# Reading the interface between a minibinder and HslJ

The starting design is a helical minibinder of 75 residues that lies against the heat shock protein HslJ from Photobacterium sp., mainly through its third and fourth helices.

Target sequence: MQFNLKTSLLAVALPVLATACVSNGGNNNFRDVTPQKLQHNKWELVSINGEQIQTNNHQTAPFIEIGANLETNGNTGCNNFKGTGELGERKFRVNRMAMTRKMCPGNANDIEKAVFNTLSDWSEIAVPNNLLIIQDDENTLEFKRAK

Starting design: SIKEIAKEFKKIVKKKPKKLSKADKKRLKELAKELEEIEDEEDKEDKENLLDFIDFYIRMYPKNSKLVYKLAMSL

Modelled complex:
């Protein structure tokens, strides 16, 4: 909501709700990613380490789809994968990540390796706006929320 | 104020996306502390969003400054 429009008007609204809704002003650790932010979304990979993915060579953008209970499936641009998402304090991995084994042309293999290595072990995670960022020591993956 | 802190954050982000200097990192941590001390229920969502961006910028900046800059400029 517009933060500069309501500065003087809403100072009164709180006395009755203080017991229920005030649970320490909502988000005590606003940097934690929640299952609700991730679930029921398809996330299309748009860049690795700041370099945009070339989709014209593959016709399908790599993606990760996160469903109920963080059950996870996706495509690396070549192979399909599935597993169980696990969410820690600002960390994420796909546990028991199983992947098909098609032969991949050129750069699709590099993309697949980056996606697999970053998702299969604990990585930093953030969900700024409609983006999903997953980053380990080697790679930063940028996904956008698919329509 | 939250608005003044946001303005100062944007100013730091606009300087150099390549590397976060020690001085700027220290300043961002100070801004985050100032922001946490503001108790303004009317602007609570704006406060939390700004804290999220500052944390994201500090935590993720060294590895992908181009992405962080893009996100900060969309504020």
């Amino acid at each position: 909501m517009q933060f500069n429009l309501k500065t003087s008007l809403l100072a009164v609204a709180l006395p009755v709700l203080a017991t229920a809704c005030v649970s320490n002003g909502g988000n005590n650790n606003f940097r934690d990613v929640t299952p609700q932010k991730l679930q029921h979304n398809k996330w299309e990979l748009v860049s690795i380490n700041g370099e945009q993915i070339q989709t014209n060579n593959h016709q399908t953008a790599p993606f990760i789809e996160i469903g109920a209970n963080l059950e996870t499936n996706g495509n690396t641009g070549c192979n399909n994968f599935k597993g169980t998402g696990e969410l820690g304090e600002r960390k994420f991995r796909v546990n028991r990540m199983a992947m098909t084994r098609k032969m991949c042309p050129g750069n699709a293999n590099d993309i697949e390796k980056a996606v697999f290595n970053t998702l299969s072990d604990w990585s930093e995670i953030a969900v700024p706006n409609n983006l999903l960022i997953i980053q380990d020591d080697e790679n930063t993956l940028e996904f956008k929320r698919a329509k | 104020s939250i608005k003044e802190i946001a303005k100062e954050f944007k100013k730091i982000v606009k300087k150099k996306p390549k590397k976060l200097s020690k001085a700027d990192k220290k300043r961002l941590k100070e801004l985050a502390k100032e922001l946490e001390e503001i108790e303004d229920e009317e602007d609570k969502e704006d406060k939390e969003n700004l804290l999220d961006f500052i944390d994201f910028y500090i935590r993720m900046y060294p590895k992908n400054s181009k992405l962080v800059y893009k996100l900060a400029m969309s504020l």

The binder's Phe56, Met60, Leu67 and Leu71 cover a largely nonpolar target surface around Ala126, Pro128 and Ile133. Its Asp55, Arg59 and Lys63 form salt bridges with the target's Arg90, Glu124 and Asp137, respectively. All structures and outcomes here are computed, and none has been confirmed by experiment.

Each design mutates the current lead, initially the starting design, and is compared with it.

## Design 1

Is mutating Ser65 to Pro predicted to strengthen or weaken binding?

Result: Predicted to strengthen it greatly, making this the current lead. Neither residue touches the target steadily, but the pose shifts: binder Met60 reaches target Ala126, and binder Leu67 trades target Glu142 for Gly50 and Thr140. Proline may stiffen the start of helix 4 and so reposition its neighbours.

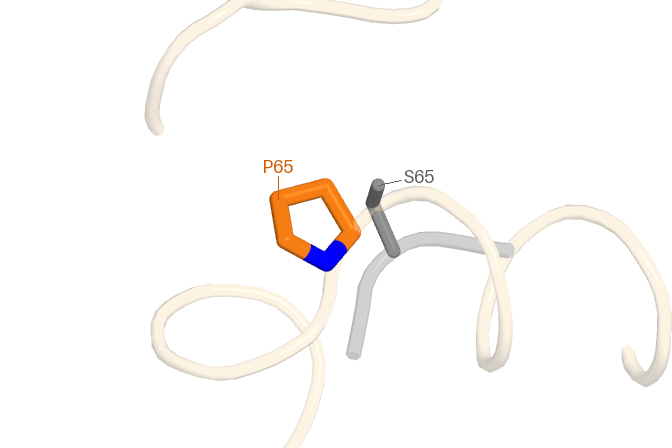
Ser65 to Pro, with no target residue near enough to draw; close-ups show old side chains in gray, new ones in orange and target residues in blue. Each close-up shows one of several predicted models, with close polar atoms joined by dashes; only those that persist from model to model count as bonds in the text.

## Design 2

How does mutating Arg59 to Tyr affect the binder?

Result: It probably underperforms the current lead. Both residues touch target Arg90, but tyrosine loses the salt bridge to target Glu124 and the hydrogen bond to the Ile125 backbone. Those links apparently outweigh the cost of placing two arginines together.

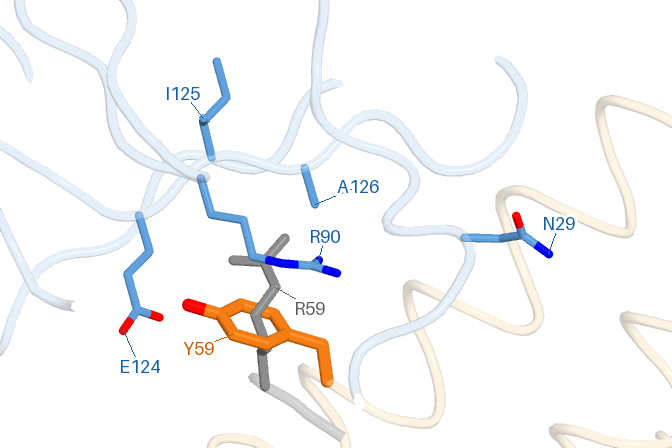
Arg59 to Tyr, with target Arg90, Glu124 and Ile125.

## Design 3

Is predicted binding lower or higher after mutating Phe53 to Leu?

Result: Much lower. Phenylalanine rests against target Pro128 and Asn129, whereas leucine only grazes Pro128. Aromatic rings stack well on proline, and the smaller side chain probably cannot cover this loop.

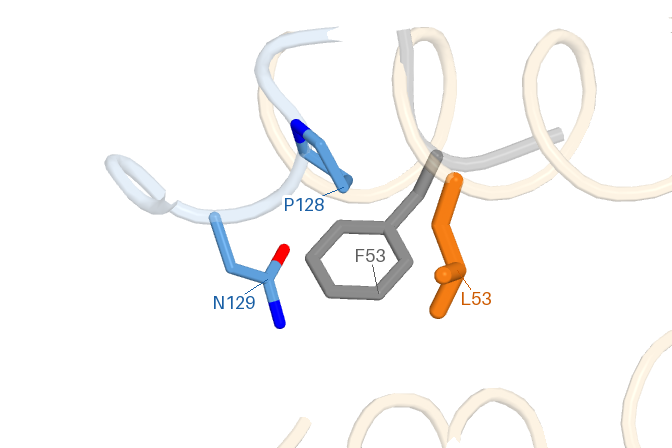
Phe53 to Leu, with target Pro128 and Asn129.

## Design 4

What would you expect from mutating Asp52 to Tyr?

Result: Expect much weaker binding. Aspartate forms salt bridges with target Arg31 and Lys37. Tyrosine instead touches target Phe30, Arg31 and Pro128 and hydrogen-bonds to the Val127 backbone. The pose shifts, and binder Glu48 loses its own bridge to target Arg31. The new contacts seem a poor exchange for charge pairing.

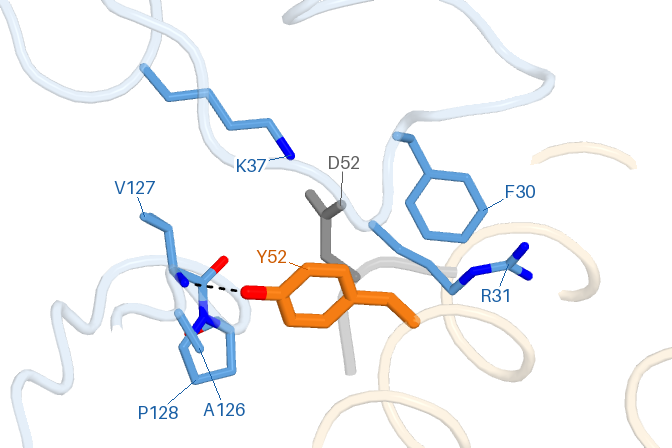
Asp52 to Tyr, with target Phe30, Arg31, Lys37, Val127 and Pro128.

## Design 5

Should mutating Phe56 to Met strengthen or weaken binding?

Result: It is predicted to strengthen it greatly, and becomes the current lead. Methionine keeps target Ala126 but gives up Pro128 and Ile133. Elsewhere, binder Asn49 hydrogen-bonds to the target's Asn129 backbone, and the binder's Met60 backbone bonds to target Gln135. A slimmer, flexible side chain may let the helix settle more comfortably.

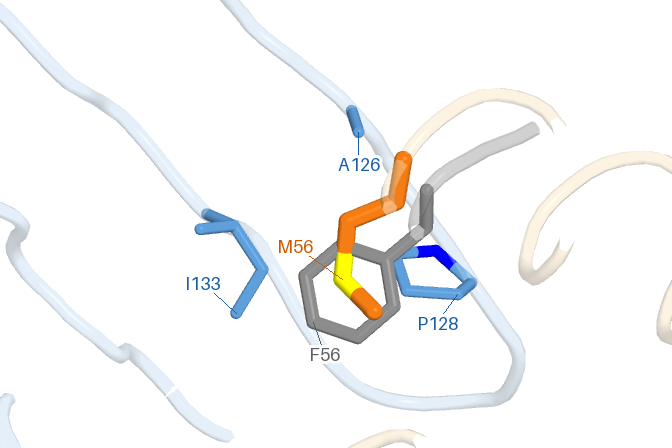
Phe56 to Met, with target Ala126, Pro128 and Ile133.

## Design 6

How does mutating Met60 to Thr compare with the current lead?

Result: It probably underperforms by a wide margin. Methionine spans target Glu124, Ile125, Ala126, Ile133 and Gln135. The variant cannot be placed reliably, so its contacts are unknown, but short, polar threonine is unlikely to fill that space.

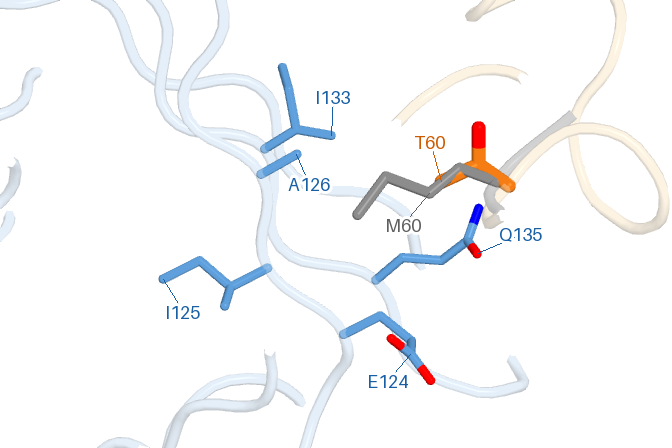
Met60 to Thr, overlaid on the earlier pose, with target Glu124, Ile125, Ala126, Ile133 and Gln135.

## Design 7

Does mutating Ala32 to Phe lower or raise predicted binding?

Result: It lowers it. Alanine touches target Phe30, and the ring adds Arg31. However, hydrogen bonds to target Asn129, Gln135 and Asn49 disappear, although one to Thr140 forms. Bulk on helix 2 may disturb the fit farther along the interface.

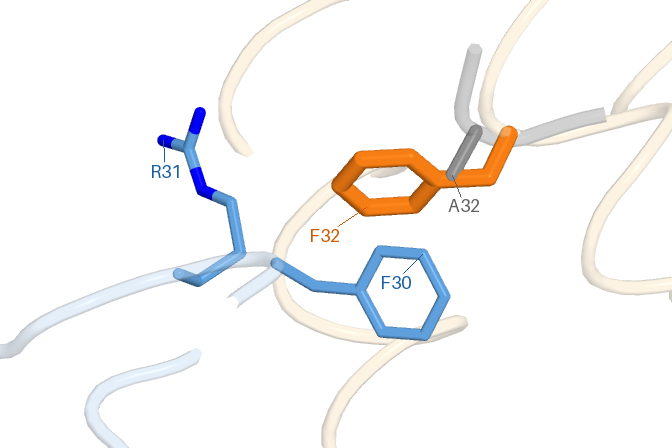
Ala32 to Phe, with target Phe30 and Arg31.

## Design 8

What would you expect from mutating Leu20 to Ile, Phe53 to Tyr and Pro62 to Ala together?

Result: Expect stronger binding, probably; all three mutations pass into the current lead. Tyrosine preserves the aromatic contact with target Pro128 and Asn129, while positions 20 and 62 make no lasting target contact. Binder Arg59 gains a hydrogen bond to the target's Arg90 backbone, and binder Asp52 loses its bridge to target Arg31. No single mutation can be credited.

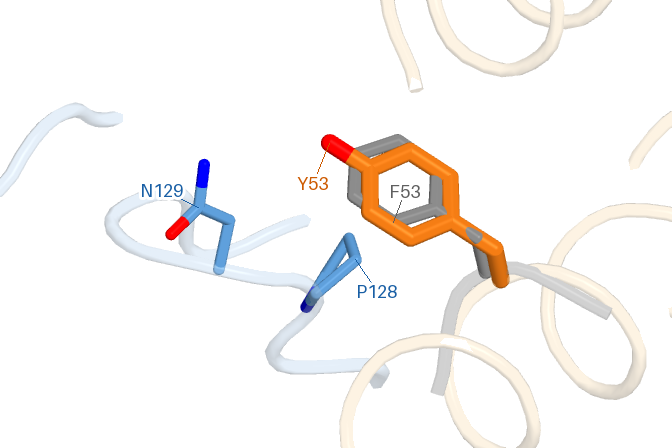
Phe53 to Tyr, with target Pro128 and Asn129.

## Design 9

Is mutating Glu48 to Asp predicted to strengthen or weaken binding?

Result: Neither; predicted binding stays about the same, and Glu48 remains. The shorter acid lies less closely along target Arg31 but keeps the salt bridge, suggesting that charge matters more than length here.

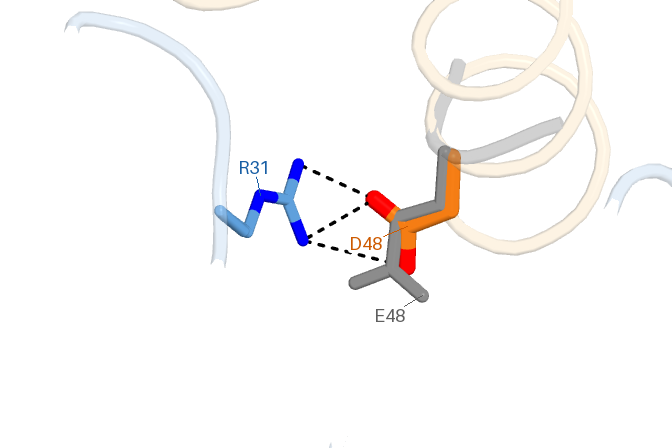
Glu48 to Asp, with target Arg31.

## Design 10

How does combining Leu51 to Met, Asp52 to Glu and Asp55 to Thr affect the binder?

Result: It probably falls far below the current lead. Beforehand, Leu51 only brushes target Phe30 and Arg31, while Asp52 pairs with target Lys37 and Asp55 with target Arg90. No dependable pose emerges afterwards. Removing the charge at 55 is a plausible cause, but the effects cannot be separated.

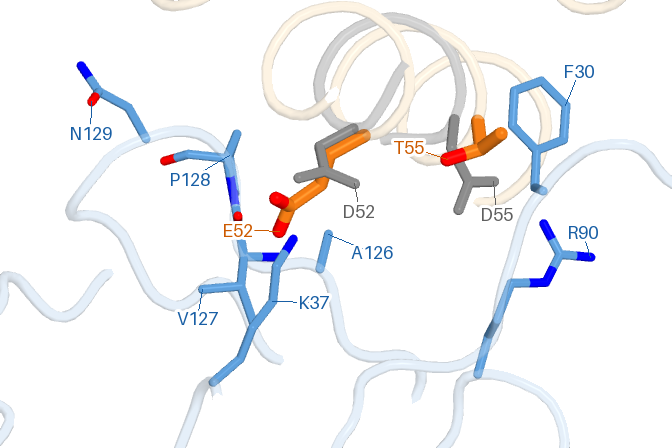
Asp52 to Glu and Asp55 to Thr, overlaid on the earlier pose, with target Phe30, Lys37, Arg90 and Pro128.

## Design 11

Is predicted binding lower or higher after mutating Glu36 to Asp?

Result: Essentially the same, so Glu36 stays. Both acids touch target Asn29, and aspartate adds a hydrogen bond to it and a salt bridge to target Arg31. Binder Lys47 also comes near that arginine, and the repulsion may offset the gain.

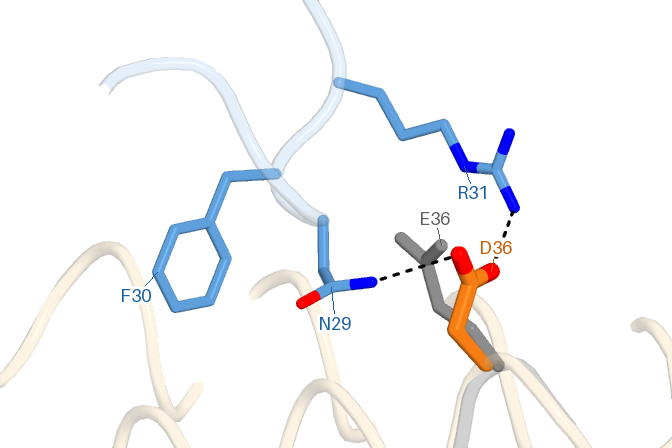
Glu36 to Asp, with target Asn29 and Arg31.

## Design 12

What would you expect from mutating Lys33 to Arg, Met56 to Ile and Lys70 to Ala?

Result: Expect much weaker binding. Position 33 still only skims target Asn29, and position 70 has no regular partner. Isoleucine keeps target Ala126 and adds Pro128, but binder Asn49 loses its bond to the target's Asn129 backbone. Branching at 56 may hinder the fit, though it is not tested alone.

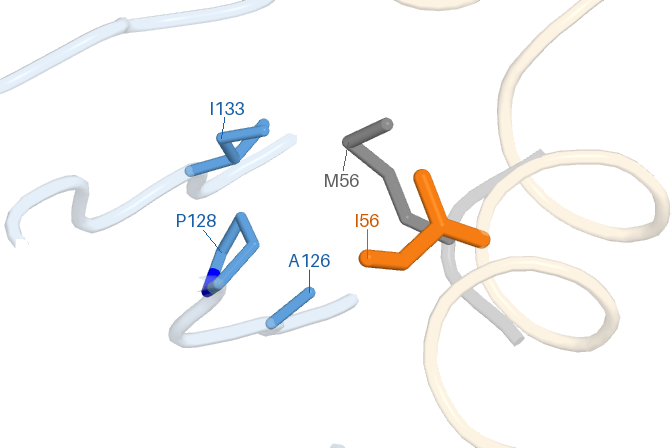
Met56 to Ile, with target Ala126, Pro128 and Ile133.

## Design 13

Do Met56 to Val, Arg59 to Asn and Leu67 to Tyr together strengthen or weaken binding?

Result: They are predicted to weaken it. Valine exchanges target Ala126 for Pro128 and Ile133. Asparagine loses arginine's salt bridge to target Glu124 and its hydrogen bonds to the target backbone. Tyrosine adds contact with target Ile133 and a hydrogen bond to Glu142. The losses echo designs 2 and 12, but tyrosine's own effect is unknown.

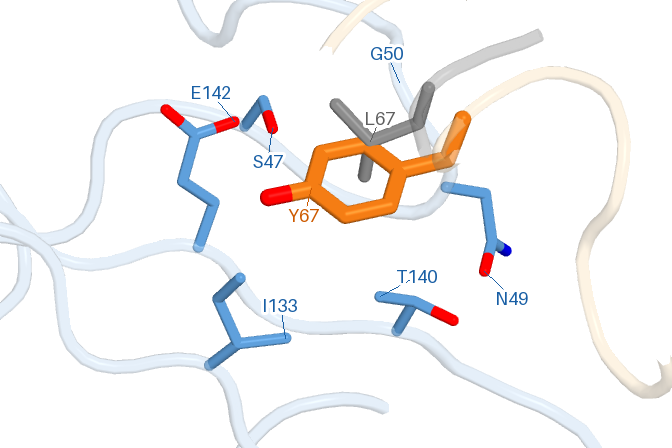
Leu67 to Tyr, with target Gly50, Ile133, Thr140 and Glu142.

## Design 14

How does mutating Asn64 to Thr compare with the current lead?

Result: It probably matches it, and is not carried forward. This loop residue swaps a hydrogen bond with target Asn49 for bonds with target Gln135 and Thr140, apparently an even trade.

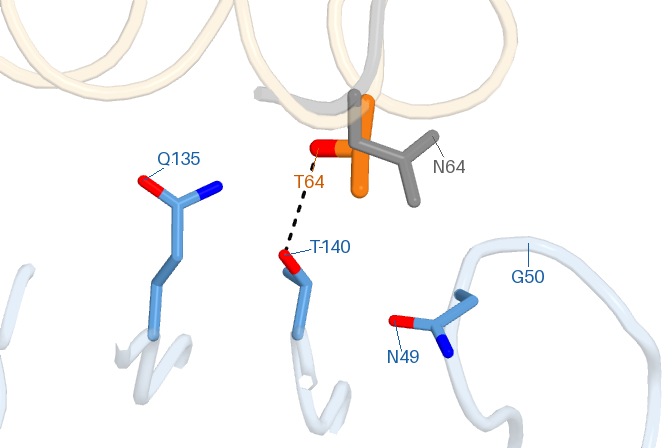
Asn64 to Thr, with target Asn49, Gln135 and Thr140.

## Design 15

Is predicted binding lower or higher after mutating Asp46 to Ala, Ile54 to Leu and Leu67 to Lys?

Result: Far lower. Position 46 has no stable target contact, and position 54 keeps touching target Phe30. Lysine retains target Gly50 and forms a salt bridge with Glu142, but loses leucine's close fit against Thr140 and Glu142. A charge may suit this site poorly, although either accompanying mutation could contribute.

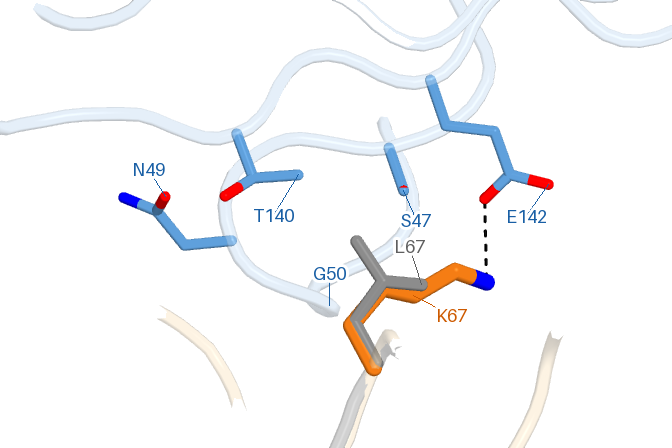
Leu67 to Lys, with target Gly50, Thr140 and Glu142.

## Design 16

What would you expect from mutating Asn64 to Gln?

Result: Expect roughly unchanged binding, so Asn64 stays. Glutamine touches target Asn49 and Thr140 without asparagine's hydrogen bond, again suggesting a tolerant position. Binder Glu48 also loses its bridge to target Arg31, at no evident cost.

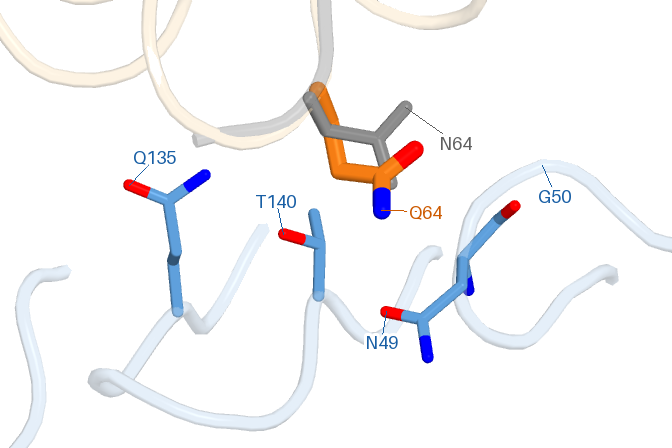
Asn64 to Gln, with target Asn49 and Thr140.

## Design 17

Is mutating Lys33 to Leu predicted to strengthen or weaken binding?

Result: Neither; predicted binding holds about steady, and Lys33 remains. Leucine leans against target Asn29, which lysine hardly reaches, but a nonpolar contact with this polar loop residue probably offers little.

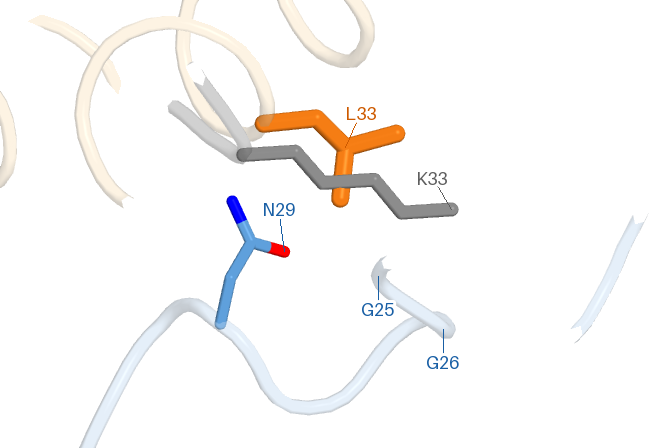
Lys33 to Leu, with target Asn29.

## What HslJ wants from a binder

Design 8 is the best overall, with a confidently modelled interface and far stronger predicted binding than the start. It carries Leu20 to Ile, Phe53 to Tyr, Phe56 to Met, Pro62 to Ala and Ser65 to Pro.

Final design: SIKEIAKEFKKIVKKKPKKISKADKKRLKELAKELEEIEDEEDKEDKENLLDYIDMYIRMYAKNPKLVYKLAMSL

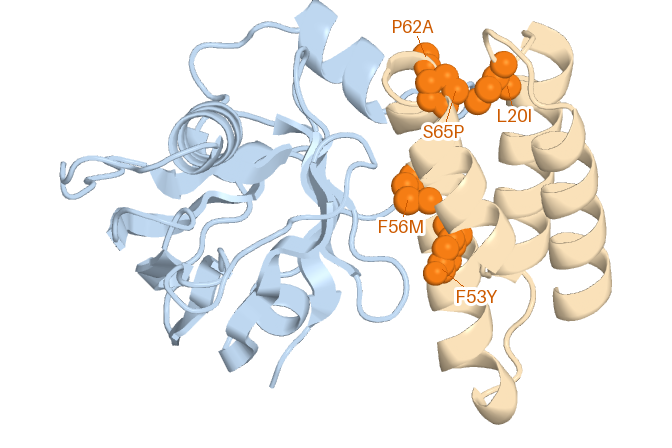
The final complex, with the target in pale blue, the binder in pale orange and side chains that differ from the start as orange spheres.

The predictions favor an interface carried by helix 3, with an aromatic ring at binder position 53 against target Pro128 and Asn129, a flexible methionine at 56 over target Ala126, and another at 60 reaching target Ile133 and Gln135. Helix 4 does better with proline at 65, and leucine is the best-supported choice at 67.

Around this core, they favor aspartate at 52 for target Lys37 and arginine at 59 for target Glu124 and the nearby backbone. Aspartate at 55, facing target Arg90, seems worth keeping, though it is never changed alone. Binder positions 33, 36, 48 and 64 tolerate the substitutions tried.

The predictions argue against bulky rings at 32 and 52, tyrosine at 59, leucine at 53 and threonine at 60. Branched side chains at 56 and lysine at 67 are also suspect, but only from combined mutations. Extra contacts at one position often fail to help, so judge each mutation by how the whole interface fits.